The target was ADP-ribosylation/crystallin J1, from Bacteria.

Target sequence: MELFRPVGEKELELIKQAGWRSFPPRLPEQPIFYPVLNARYAGEIAGRWNTKDANSGFKGYVTRFAVEDEYISRFEPHQAGASYHMEYWIPAEELAEFNRHIVGEIEVIQTFE

Starting antibody Fv, numbered sequentially along each chain: VH: QVQLQESGPGLVKPSETLSLTCTVSGFSDGMYDDHWVRQAPGKGLEWLGVIYEDGETYYNTPFTSRLTISVDTSKNQFSLKLSSVTAADTAVYYCARRNLRLGQHWGQGTLVTVSS VL: EIVLTQSPDFQSVTPKEKVTITCRASQSVSLGLHWYQQKPDQSPKLLIKHAKVRLSGIPSRFSGSGSGTDFTLTINSLEAEDAATYYCQQDYGQISTFGQGTKLEIK

All structures and effects on binding described here were computed predictions, not measurements.

## Candidate 1: heavy Y58F + light Q94S

Introducing heavy Y58F + light Q94S left predicted affinity essentially unchanged. Both original residues only grazed target Q79, and neither replacement held a contact, so little appeared to be at stake. Heavy F27 newly packed against target K52, but the parent sequence was retained.

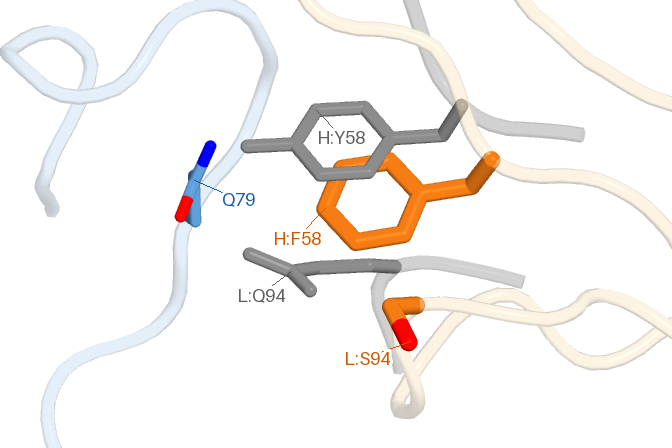
Heavy Y58F + light Q94S beside target Q79, with old side chains in gray, new ones in orange and target residues in blue. In every panel, a dashed line is a polar contact in that particular model; only those that persist from model to model count as bonds in the text.

## Candidate 2: heavy E56G + light S30Y

The heavy E56G + light S30Y variant was expected to bind on par with the parent sequence. Light Y30 packed against target E76 and H78, whereas serine had merely brushed H78 and W89. The glycine gave up faint contacts with target Q79, A82 and S83. Neither substitution was kept.

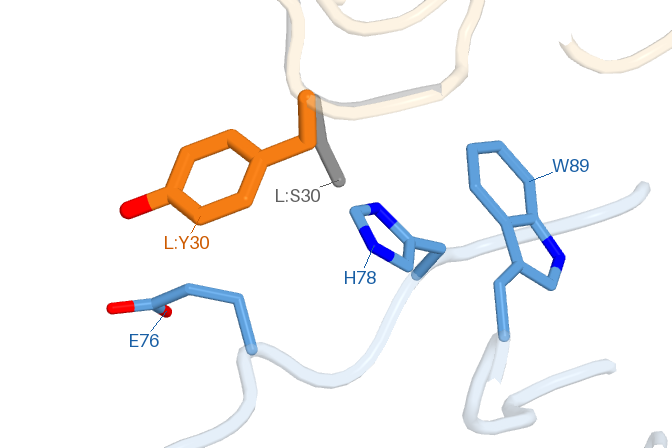
Light S30Y with target E76, H78 and W89.

## Candidate 3: heavy D54E

As far as predicted binding went, heavy D54E was neutral and was set aside. The longer acid traded packing against target A82 for a hydrogen bond to Y84. Heavy Y52 gained a hydrogen bond to the target G81 backbone while heavy D29 lost packing against target K52, so gains and losses may have balanced.

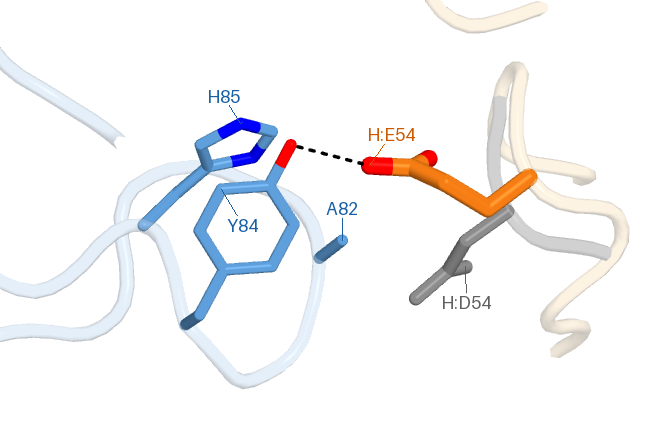
Heavy D54E with target A82, Y84 and H85.

## Candidate 4: heavy Y52L + heavy R101N

For heavy Y52L + heavy R101N, computed binding held steady, and the parent sequence stood. The leucine kept contact with target G81 but not A82. The asparagine rested against target W49 in place of arginine's salt bridge to E87, suggesting that this bridge was dispensable.

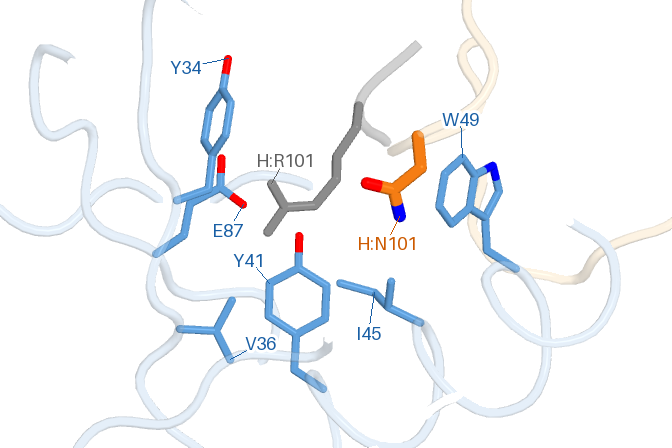
Heavy R101N with target residues including W49 and E87.

## Candidate 5: light H50L

The light H50L variant was predicted to bind more weakly than the parent sequence and was dropped. Leucine preserved packing against target I32, Y34 and W89 but could not reproduce histidine's hydrogen bond to Y34. That bond probably mattered, although light V53 also lost its packing against target I32.

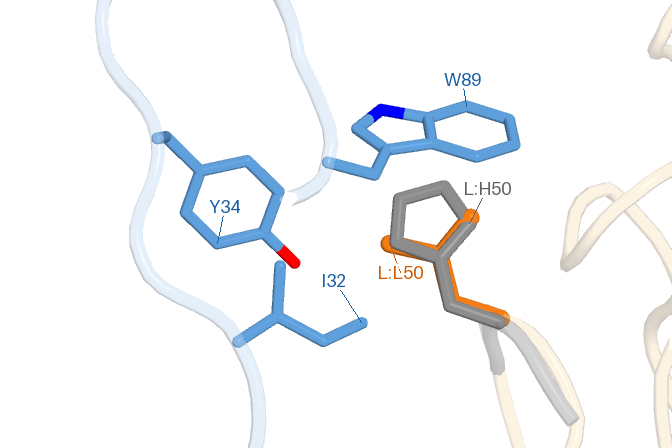
Light H50L with target I32, Y34 and W89.

## Candidate 6: heavy L100D + light L31K

Introducing heavy L100D + light L31K sharply decreased predicted affinity, and neither was kept. Heavy L100 had lain against target H85, and light L31 against target I32 and W89. The variant could not be reliably placed on the target. Charges probably suited these packing sites poorly, but the pair did not reveal each substitution's share.

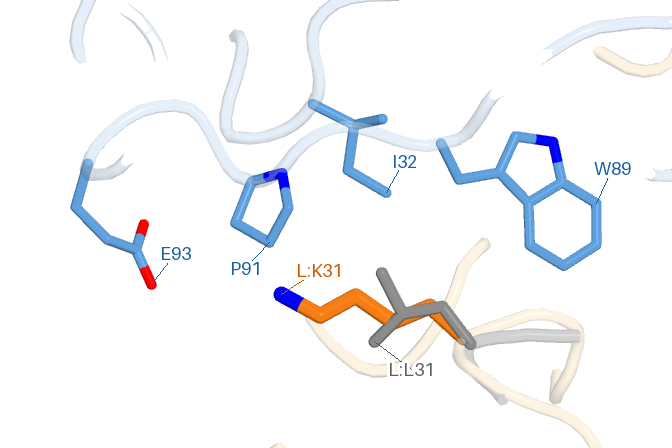
Light L31K, laid onto the parent's pose, with target I32, W89, P91 and E93.

## Candidate 7: heavy M31R

For heavy M31R, binding was expected to be far weaker than that of the parent sequence, which was retained. Methionine had nestled against target Y41, E44 and I45 on a helix, and against H85. With arginine, the binding arrangement became uncertain. This partly hydrophobic patch may have tolerated a large charged group poorly, despite the nearby glutamate.

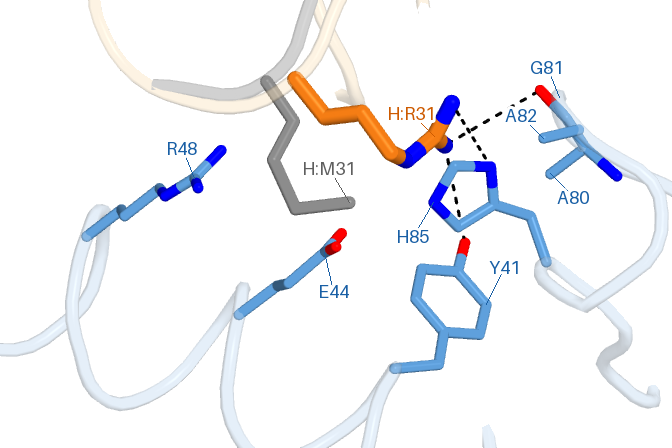
Heavy M31R with target residues including Y41, E44, R48 and H85.

## Candidate 8: light V53A

In terms of modelled binding, light V53A was neutral and was not adopted. Valine had touched target P31 and I32, while the smaller alanine reached only P31. The I32 contact therefore seemed expendable, which pointed further to the missing hydrogen bond as the cost of light H50L.

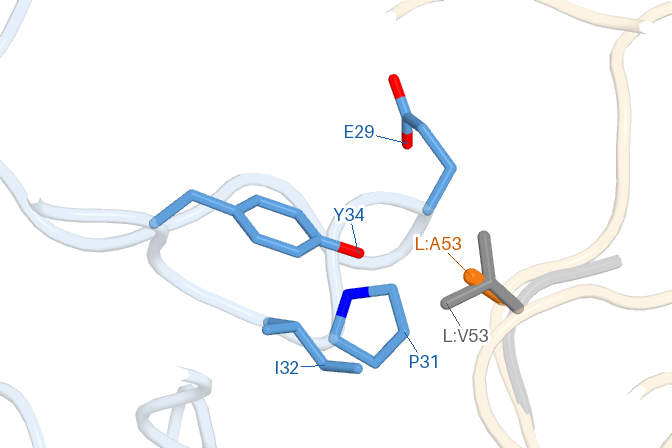
Light V53A with target E29, P31, I32 and Y34.

## Candidate 9: light K49A

For light K49A, predicted binding was far lower, so lysine stayed. This framework residue had only skimmed target Y34, yet its replacement left no dependable model of the complex. The contacts did not explain so large an effect; the lysine may have supported neighbouring binding loops.

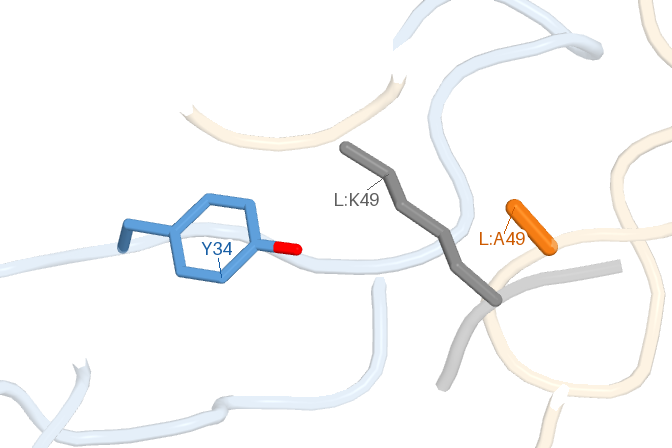
Light K49A with target Y34.

## Candidate 10: heavy Y58F

The heavy Y58F variant was predicted to bind about as well as the parent sequence and was not kept. Removing the hydroxyl ended a marginal contact with target Q79. As in the first candidate, that group appeared to contribute little in this background.

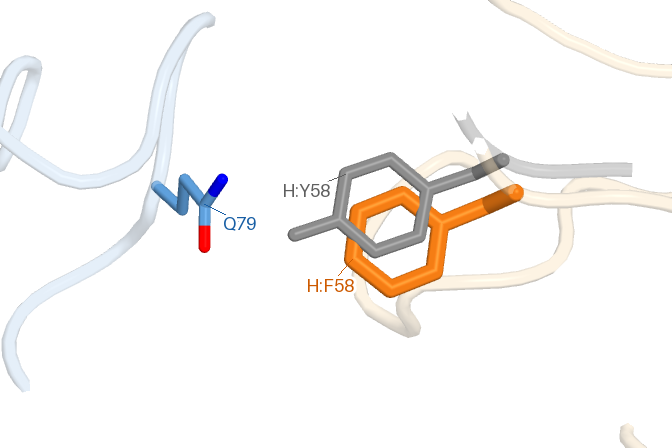
Heavy Y58F with target Q79.

## Candidate 11: light L31D

Introducing light L31D greatly decreased computed affinity, and it was discarded. Leucine had packed against target I32 and W89, whereas aspartate yielded no trustworthy bound arrangement. Together with the earlier pair containing light L31K, this suggested that the patch favored a hydrophobic partner, although only the acid was tested alone.

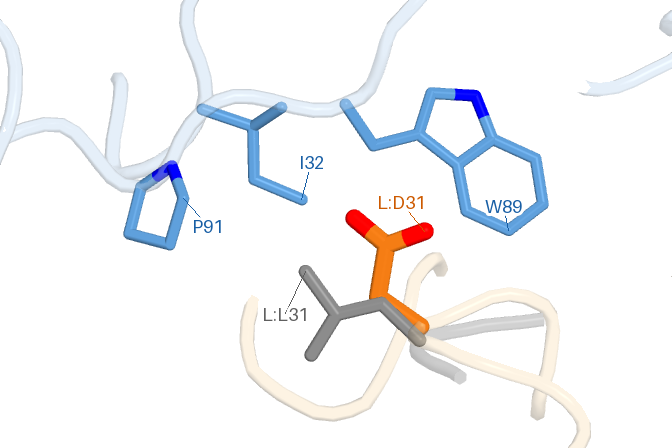
Light L31D, laid onto the parent's pose, with target I32, W89 and P91.

## Candidate 12: heavy M31I

The heavy M31I variant was expected to bind more strongly and became the parent sequence. Isoleucine retained packing against target Y41 and E44 but gave up I45 and H85. Elsewhere, heavy E56 gained a hydrogen bond to target S83, and heavy D29 lost its salt bridge to target K52. These exchanges did not clearly explain the gain. A branched, less flexible side chain may have been easier to settle against the helix while remaining nonpolar, unlike arginine.

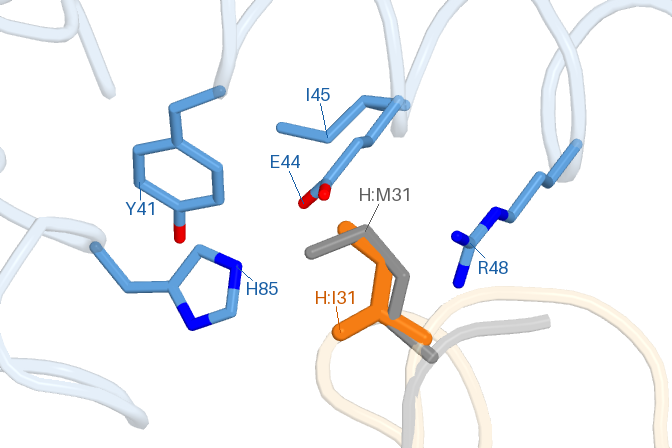
Heavy M31I with target Y41, E44, I45, R48 and H85.

## Candidate 13: heavy G30T

As far as predicted binding went, heavy G30T was neutral, leaving the parent sequence in place. Glycine had scarcely reached target R48, whereas threonine hydrogen-bonded to it through the backbone. Heavy L100 meanwhile lost packing against target A80, possibly offsetting the new bond.

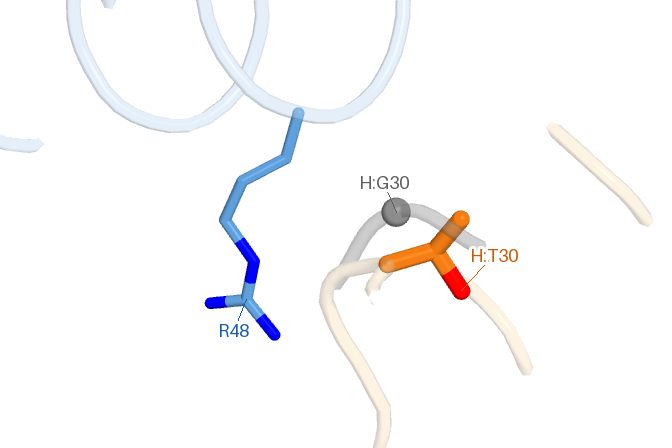
Heavy G30T with target R48.

## Candidate 14: heavy L100F

For heavy L100F, modelled binding was lower, and leucine was retained. In the current parent sequence, leucine lay against target Y41 and A80; phenylalanine met I45 and W49 instead. Packing of heavy D29 against target K52 and of heavy I31 against target Y41 also disappeared, suggesting that the ring disturbed the adjacent loop.

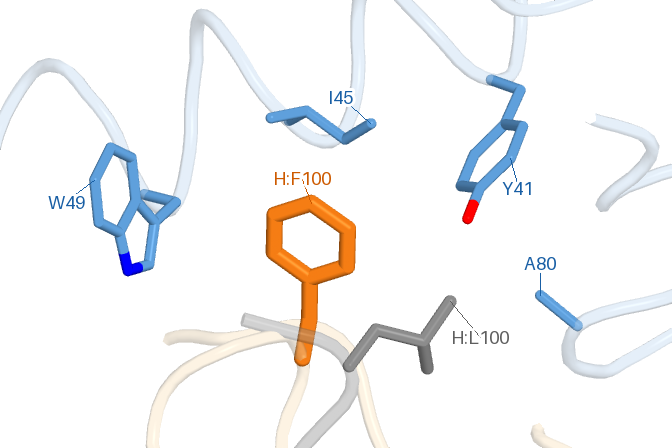
Heavy L100F with target Y41, I45, W49 and A80.

## Candidate 15: light D91Y

The light D91Y variant was predicted to bind more strongly than the parent sequence and was carried forward. Aspartate had made no consistent target contact, tyrosine only grazed target W89, and heavy R101 lost packing against target Y34. Direct contacts thus offered little explanation. Removing a charge or filling space among the antibody's loops may have helped.

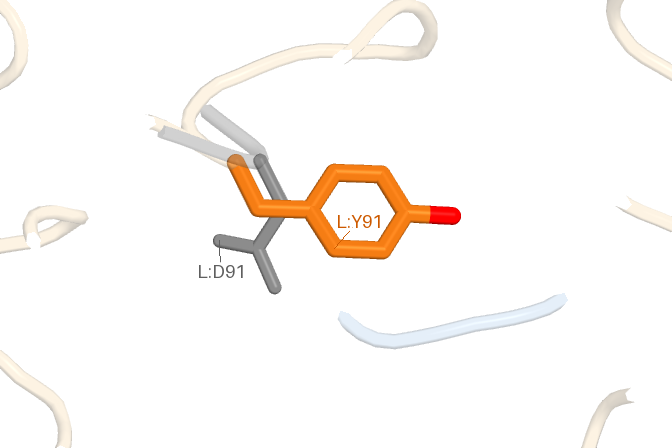
Light D91Y, with no target residue close enough to be drawn.

## Candidate 16: heavy D33W

Introducing heavy D33W steeply decreased predicted affinity, and it was rejected. Tryptophan packed against target A80 and G81, which aspartate had only brushed, and heavy L100 gained contact with target I45. However, heavy R98 lost its hydrogen bond to the target A80 backbone, and heavy R101 its packing against target I45. The bulky ring may have displaced heavy R98, or the aspartate may have been needed to position it.

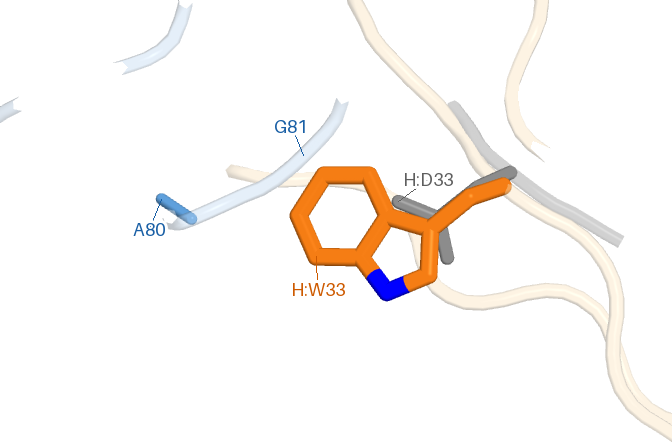
Heavy D33W with target A80 and G81.

## Candidate 17: heavy G30T + light V29I

For heavy G30T + light V29I, binding was expected to be stronger than that of the parent sequence, and both were kept. Heavy T30 again turned a faint contact with target R48 into a backbone hydrogen bond, while light I29, like valine, only skimmed target W89. Heavy D29 gained a salt bridge to target R48, and heavy I31 exchanged target Y41 for I45 and R48.

Closer engagement of this helix plausibly contributed, but neither substitution could be credited alone. Heavy G30T had been neutral in an earlier parent sequence, and light V29I was never tested separately.

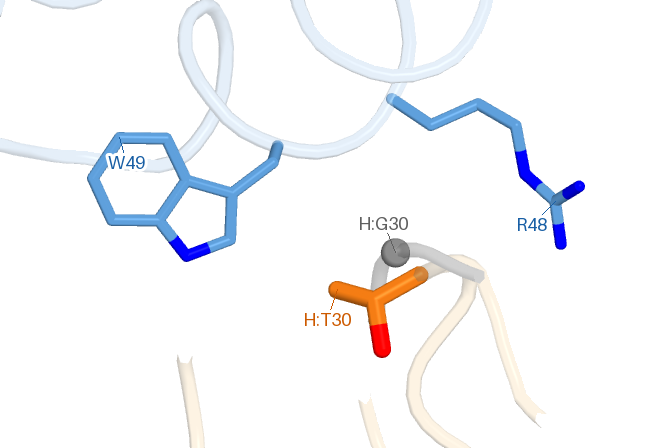
Heavy G30T with target R48 and W49.

## The final design and the target's preferences

The best design combined heavy G30T + heavy M31I + light V29I + light D91Y and was predicted to bind far better than the starting antibody, with a confidently modelled interface.

Final sequence: VH: QVQLQESGPGLVKPSETLSLTCTVSGFSDTIYDDHWVRQAPGKGLEWLGVIYEDGETYYNTPFTSRLTISVDTSKNQFSLKLSSVTAADTAVYYCARRNLRLGQHWGQGTLVTVSS VL: EIVLTQSPDFQSVTPKEKVTITCRASQSISLGLHWYQQKPDQSPKLLIKHAKVRLSGIPSRFSGSGSGTDFTLTINSLEAEDAATYYCQQYYGQISTFGQGTKLEIK

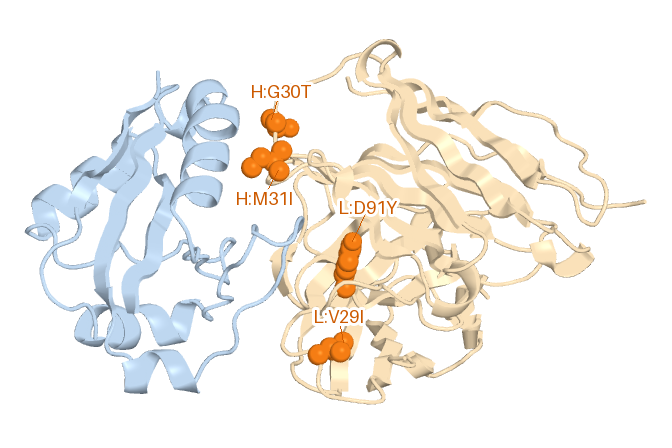
The final complex, with the target in pale blue, the binder in pale orange and side chains differing from the start as orange spheres.

Along the target helix bearing E44, I45 and R48, the predictions favored aliphatic side chains: isoleucine at heavy 31 and leucine at heavy 100. Polar partners surrounded target R48, with salt bridges from heavy D29 and E53 and a backbone hydrogen bond from heavy T30. At target I32, Y34 and W89, they favored a hydrophobic residue at light 31 and one able both to pack and to hydrogen-bond at light 50. Beside target A80 and G81, a small acid at heavy 33 was preferred, with heavy R98 bonded to the target backbone. Light K49 and Y91 were favored despite minimal direct contact.

The predictions argued against arginine at heavy 31, charge at light 31, large aromatic rings at heavy 33 or 100, leucine at light 50 and truncation of light K49. Heavy 54, heavy 58 and light 53 tolerated conservative substitutions without predicted gain.